# A helical minibinder against a Ruminococcus conserved domain protein

The target is a conserved domain protein from Ruminococcus, and the sequence used may be one domain of it. Its site combines hydrophobic strand residues, neighboring loops and a short acidic helix. The binder is an 83-residue minibinder that presents two helices to this surface. All structures and effects on binding here are computational predictions, not measurements.

Target sequence: MIIGDPYRFSVIFDRVEEWNEIENVNNGFFALCLDGKIFPKYMINAIIETSLHDVLSVLKAIPEDGDMFCLETEVCFKTIYDRVFPDDYDADDDYRYLLSPYALTDENCFIFILKNRDKVRIMGAELKYDIENSTHIFDDAEISVVELTENDIQQIIDKIEVYTH

Starting binder: RRREKFERDFAEFLESIVEAFLESFEKMFEKFIEELEESGDSEDDEEVVIEFLEEVMEDFEEFLSRLLSLLEELEEDREEHRR

Folding the sequences together gives this model.
């Protein structure tokens, strides 16, 4: 199933019940498309109900952040990443910006969302991981960016809710 | 062109789904053979193998139907966004 426009923003998923393993409960494949790019590039097993619920929850509560919205794309992306995944052990993470569910972030695919009034921006990148430093590498990261309206987001919400009911 | 790149990337994504599905069947078949060998010689072995193969074929047909549905949805999205 494809919900939304794959050349702007869409959710791609389906159930494959044959993949349901007792310990994992993974029951399908899940991806996000942004600016005509598929995240992740190759399919991953996911819990479809959980992945859809997580995306839906973020789409319904998009953070308003005009100051962040005005930053240069690479700076904006890195700043949001640091808010969502702070290095400080005691710092509060801010998952309101995190559109990619855990299955995608586990594959180093990071997709963030924010709004400035009626303009919604979605930014996504697949980041390289530096095992020696236990950090993601932002140098040369290709960041995909799209802008949508709140009405575009509401149409996606409505279609996801039809499926989940 | 951006559309051609996406269609190529989507085809690679579908290939990865097919590969994962085939790998799942290989694992199920290996487990099935191990269980059959552990049960020892049985007069019902042929019927058990036939039932397993029928189930695998049904699963494969349903899987192909899902992939065709994804391709059809992609075609429908293209038509909608031309307008």
């Amino acid at each position: 199933m494809i919900i939304g426009d794959p050349y702007r923003f869409s959710v791609i998923f389906d159930r494959v019940e044959e993949w349901n393993e007792i310990e994992n409960v993974n029951n399908g494949f899940f991806a996000l498309c942004l600016d005509g790019k598929i995240f992740p590039k190759y399919m991953i097993n996911a819990i479809i109900e959980t992945s859809l619920h997580d995306v839906l929850s973020v789409l319904k509560a998009i953070p308003e952040d005009g100051d962040m919205f005005c930053l240069e794309t690479e700076v904006c992306f890195k700043t949001i990443y640091d808010r969502v995944f702070p290095d400080d052990y005691d710092a509060d993470d801010d998952y309101r910006y995190l559109l990619s569910p855990y299955a995608l972030t586990d594959e180093n695919c990071f997709i963030f969302i924010l709004k400035n009034r009626d303009k919604v921006r979605i930014m996504g990148a697949e980041l390289k991981y530096d095992i020696e430093n236990s950090t993601h590498i932002f140098d040369d990261a290709e960041i995909s960016v799209v802008e949508l309206t709140e009405n575009d987001i509401q149409q996606i919400i409505d279609k996801i809710e039809v499926y989940t009911h | 062109r951006r559309r051609e790149k996406f269609e190529r990337d989507f085809a690679e994504f579908l290939e990865s789904i097919v590969e994962a599905f085939l790998e799942s069947f290989e694992k199920m078949f290996e487990k099935f053979i191990e269980e059959l060998e552990e049960s020892g010689d049985s007069e019902d072995d042929e019927e058990v193998v036939i039932e397993f193969l029928e189930e695998v074929m049904e699963d494969f047909e349903e899987f192909l139907s899902r992939l065709l549905s994804l391709l059809e949805e992609l075609e429908e999205d293209r038509e909608e966004h031309r307008r």

Mutations are always in the binder. Each variant is built on and compared with the reference, the best design so far.

## F10->V and F21->N

In the first helix, F10 packs against target I38 and F21 against target V16. Computed binding goes down sharply when both are replaced. The variant has no reliable pose. Removing two aromatic rings may cost too much hydrophobic contact, but their contributions cannot be separated here.

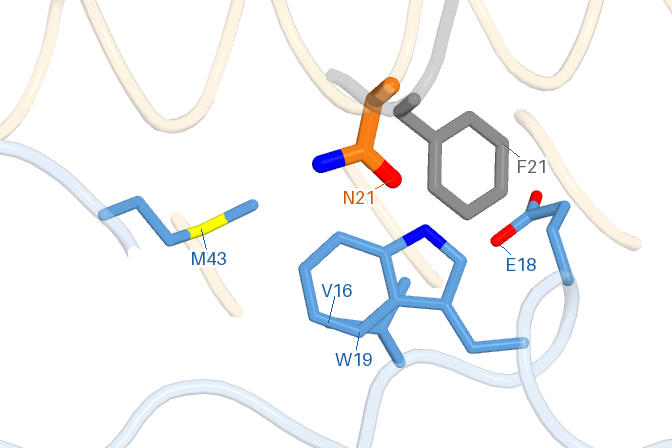
F21->N near target V16, E18, W19 and M43, with the old side chain gray, the new one orange and target residues blue. Throughout, dashed lines are the polar contacts of just the one model drawn; a bond that most other predictions lack is treated as absent in the text.

## E7->D, F21->Q and E73->M

E7 grazes target Y7, and F21 rests on target V16. In the second helix, E73 contacts target M1 and I2 and hydrogen-bonds to the I2 backbone. This variant is a poorer predicted binder. Its placement is uncertain, so contacts cannot show which mutation is responsible.

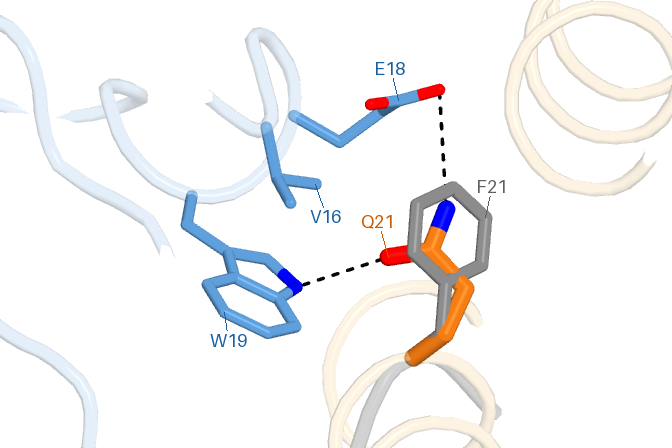
F21->Q with target V16, E18 and W19.

## F13->Y

F13 sits centrally, among target F29, A31, I38, Y42 and M43. Adding a hydroxyl leaves computed binding about the same. Y13 keeps these partners except F29, probably because the ring fills much the same space. The starting design remains the reference.

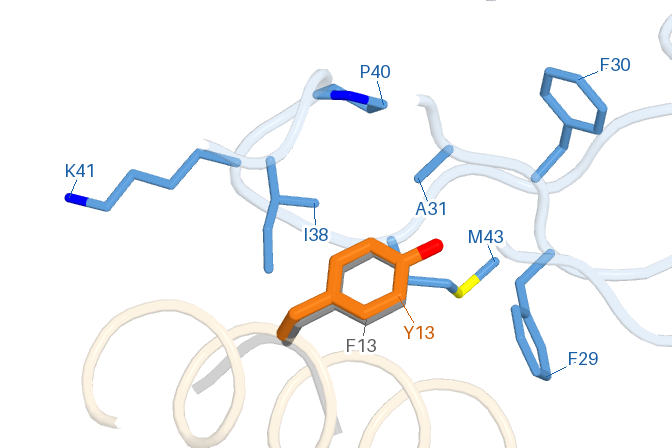
F13->Y among target F29, A31, I38 and M43.

## E73->F

This time E73, with its packing on target M1 and I2 and its backbone hydrogen bond, is replaced alone. Predicted affinity hardly moves. F73 lies against target I2 and P6, while binder H81 loses target D5. New nonpolar contact may simply offset the lost hydrogen bonds.

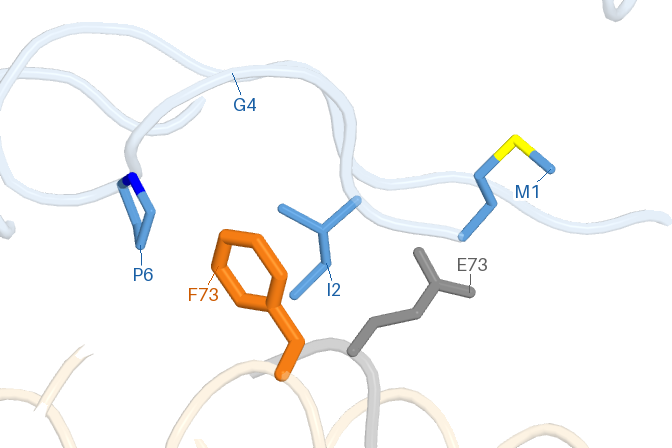
E73->F beside target M1, I2 and P6.

## R66->E

R66, in the second helix, contacts target D14 and hydrogen-bonds to the backbone of target R15. The charge reversal is computed to be neutral. E66 only brushes target D14, R15 and V16, suggesting that the arginine's contacts contribute little in this design.

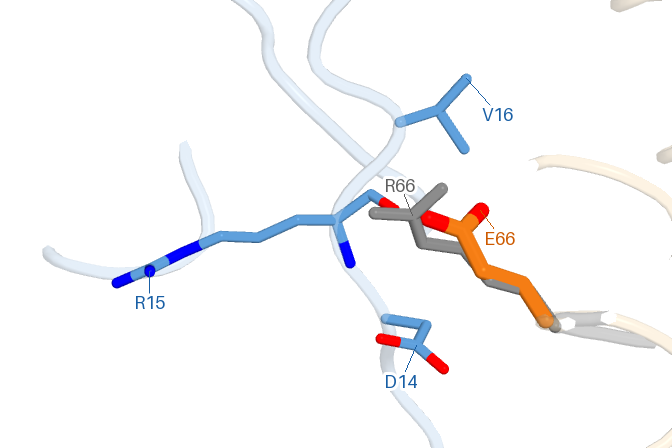
R66->E near target D14, R15 and V16.

## E12->D, S16->A and L74->K

E12 forms a salt bridge with target K41. S16 touches target Y42 and hydrogen-bonds to the M43 backbone, while L74 packs on target I2. Together the mutations are expected to reduce affinity. No dependable pose emerges. A shorter acid, a missing hydroxyl or a charge beside I2 could each be the cause.

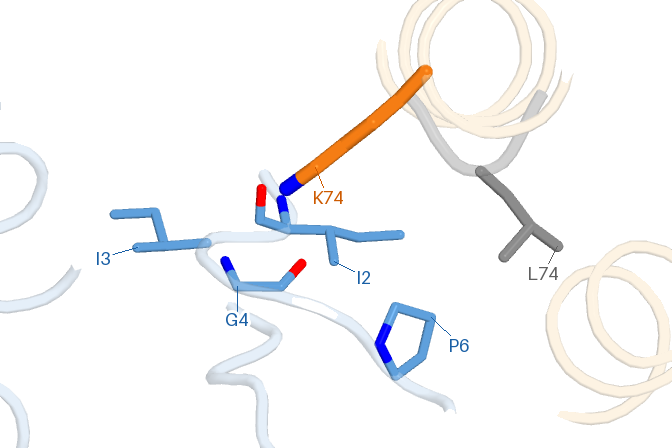
L74->K, overlaid on the earlier design's pose, with target I2, G4 and P6.

## K5->R, F13->Y and D77->L

K5 has no consistent partner, F13 occupies the central patch around target I38, and D77 lies against target P6. The combination is superior by the score and becomes the reference. R5 forms a salt bridge with target E142, Y13 packs as it did alone, and L77 covers target I2 and P6. Leucine plausibly suits that nonpolar pair better than aspartate does. Since F13->Y alone was neutral, the other two mutations are likelier sources of the gain, though neither is isolated.

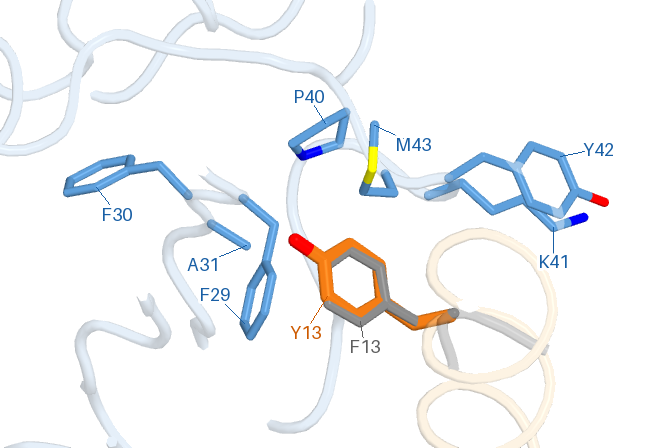
F13->Y with target F29, A31, Y42 and M43.

## R3->E, R5->E and I17->F

R3 rests on target Y7, R5 pairs with target E142, and I17 packs against target F29 and M43. This set is computed to be strongly unfavorable. The binder can no longer be placed with confidence. The new acids may be repelled by an acidic target, and phenylalanine may crowd position 17.

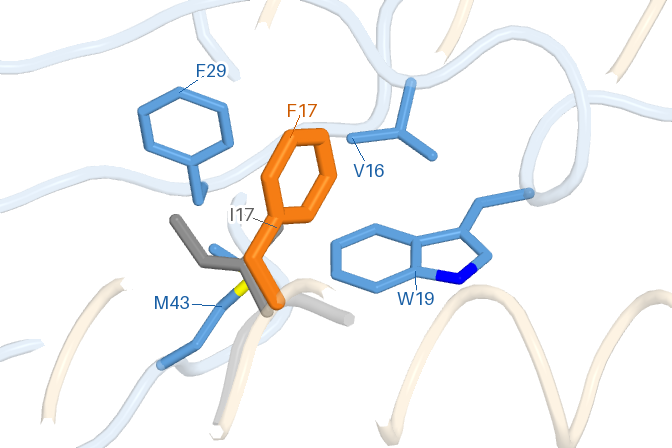
I17->F among target V16, W19, F29 and M43.

## E12->Q, Y13->L and H81->N

In this reference, E12 only skims target K41 and Y42, and Y13 contacts target A31, I38, Y42 and M43. H81 hydrogen-bonds to target D5 and touches Y7. The variant is level with the reference by the score. Q12 packs on target K41, L13 contacts K41 and Y42 and makes a backbone hydrogen bond with K41, and N81 retains Y7. An aromatic at position 13 seems dispensable, at least in this combination.

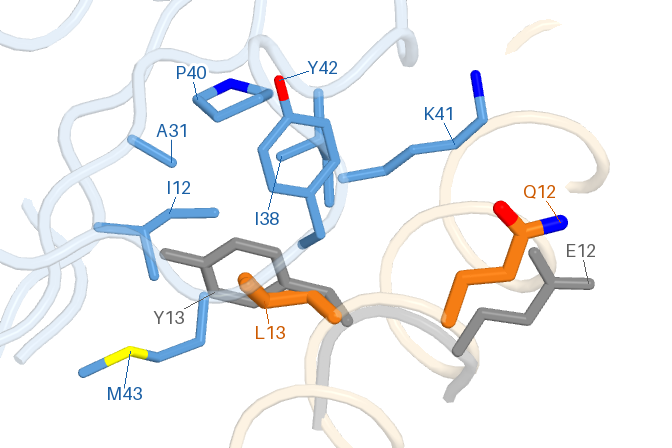
Y13->L and E12->Q with target A31, I38, K41, Y42 and M43.

## R2->K and I17->V

R2 makes a salt bridge with target D35, and I17 sits against target F29 and M43. No appreciable change in affinity is predicted. K2 and V17 keep the same partners, presumably because the positive charge and the compact branched shape are preserved.

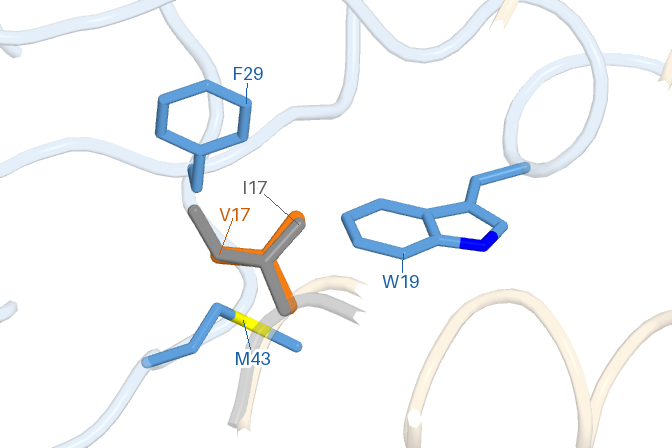
I17->V with target W19, F29 and M43.

## I17->M

Here I17, the partner of target F29 and M43, is the only residue changed. Computed binding goes down. M17 keeps both contacts and reaches target W19, but binder A20 loses W19, and binder F10 and F21 lose target I12 and E18, respectively. The longer side chain may disturb neighboring packing, consistent with valine being tolerated and the phenylalanine variant faring poorly.

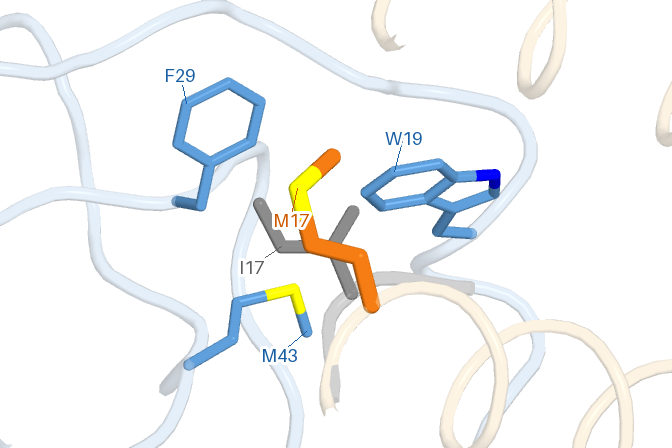
I17->M with target W19, F29 and M43.

## F21->N

F21 now lies against target V16 and E18. On its own, this mutation is computed to make little difference. N21 gives up V16 but hydrogen-bonds to E18, which may compensate. This casts suspicion on F10->V in the first variant, although the backgrounds differ.

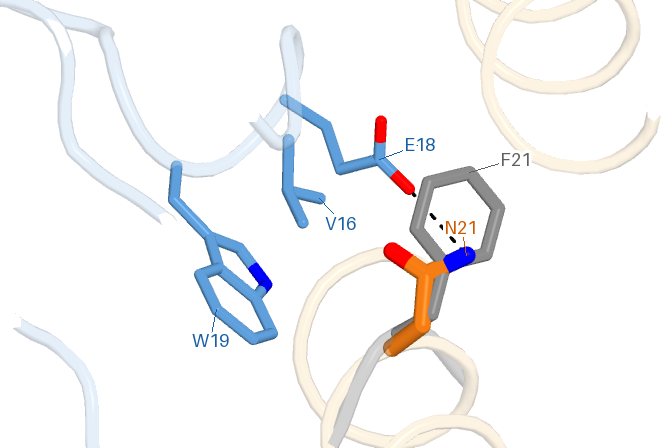
F21->N with target V16, E18 and W19.

## R2->P and S24->Y

R2 is salt-bridged to target D35, while S24, far along the same helix, makes only glancing contact with target E18 and W19. The pair is expected to enhance affinity, and both mutations enter the reference. P2 still touches D35, without the salt bridge, and Y24 packs against E18 and W19. Tyrosine probably covers surface that serine cannot reach, and proline is readily accommodated at the start of a helix. Either could contribute.

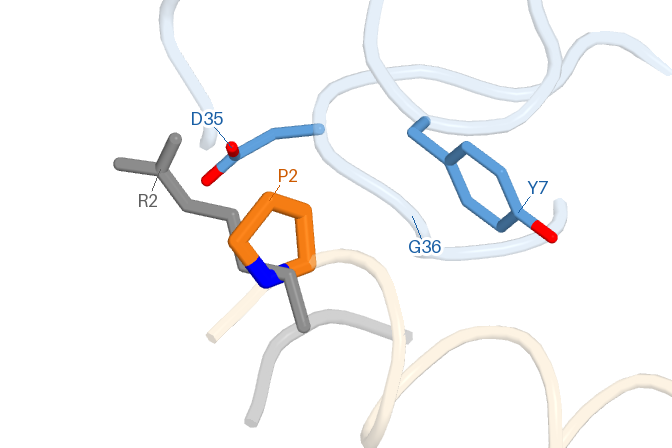
R2->P near target Y7, D35 and G36.

## P2->R and H81->Y

P2 touches target D35. Near the end of the second helix, H81 hydrogen-bonds to target D5 and contacts Y7. Computed binding stays roughly where it was, so the reference stands. R2 regains its salt bridge but also approaches the like charge of target R8, while Y81 spreads over target G4, D5, P6 and Y7. The two mutations could each be neutral, or they could cancel.

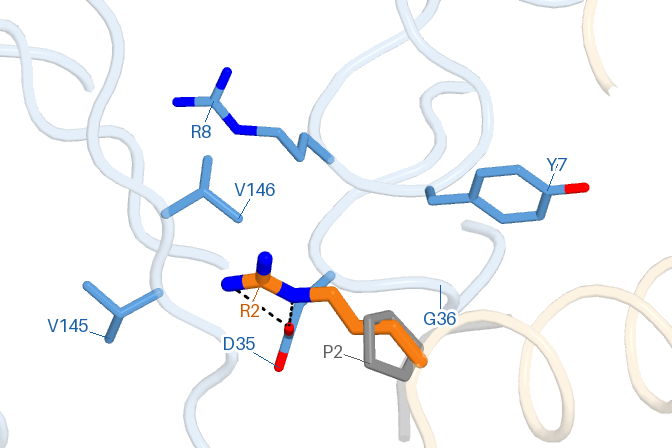
P2->R with target Y7, R8, D35 and G36.

## H81->Y

H81, the partner of target D5 and Y7, is now replaced with P2 left in place. The result is a better predicted binder and the new reference. Y81 again covers the target loop from G4 to Y7, and this broad packing appears to outweigh the lost hydrogen bond. Comparison with the preceding variant suggests that arginine at position 2 masked the gain, perhaps through repulsion from target R8.

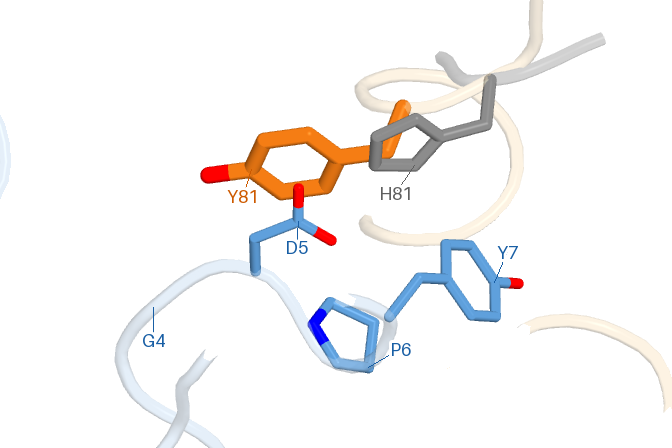
H81->Y against target G4, D5, P6 and Y7.

## D59->I

D59, in the second helix, sits close to the like charge of target E18. Removing the acid has no clear effect on predicted affinity, and the mutation is not kept. I59 scarcely reaches E18, so the repulsion was probably weak and little packing replaces it.

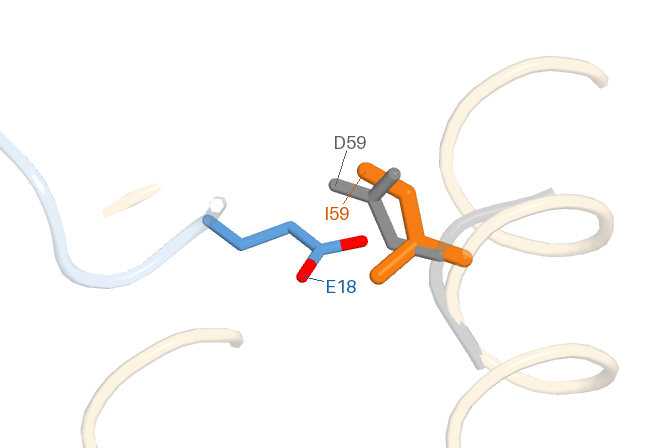
D59->I near target E18.

## The final design

The best design carries R2->P, K5->R, F13->Y, S24->Y, D77->L and H81->Y. It is a far better predicted binder than the start, with a confidently modelled interface.

Final binder: RPRERFERDFAEYLESIVEAFLEYFEKMFEKFIEELEESGDSEDDEEVVIEFLEEVMEDFEEFLSRLLSLLEELEELREEYRR

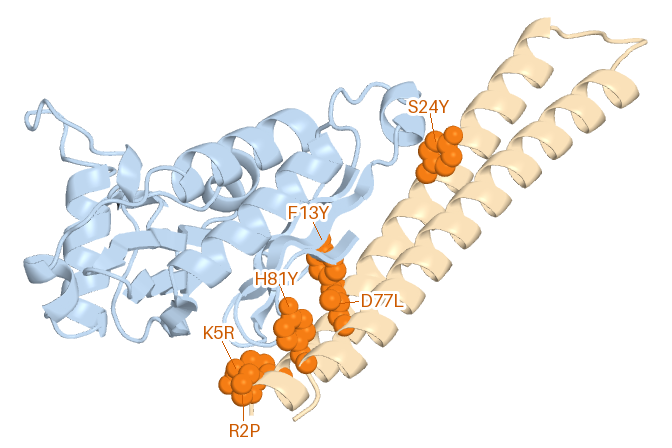
The final complex, with the target pale blue, the binder pale orange and side chains that differ from the start as orange spheres.

## What the target wants

The predictions favor a hydrophobic face along the first helix. Binder F6, F10 and Y13 surround target I38, and position 13 also accepts phenylalanine or, in combination, leucine. Position 17 suits a compact branched residue, isoleucine or valine, against target F29 and M43. Polar contacts border this core: binder S16 bonds to the target M43 backbone, E12 pairs with target K41, and R5 ends up paired with target D35.

At the edges, the predictions favor broad packing. Tyrosine at binder position 81, over the target loop from G4 to Y7, has the clearest support. Y24 over target E18, W19 and I22, L77 over target I2 and P6, and proline at position 2 all belong to favorable combinations. Single changes at binder positions 21, 59, 66 and 73 are tolerated without predicted benefit.

Methionine at position 17 is best avoided. With less certainty, because they were tried only in combinations, the predictions also disfavor phenylalanine there, a smaller side chain at 10, acids at 3 and 5, and the joint change to aspartate at 12, alanine at 16 and lysine at 74.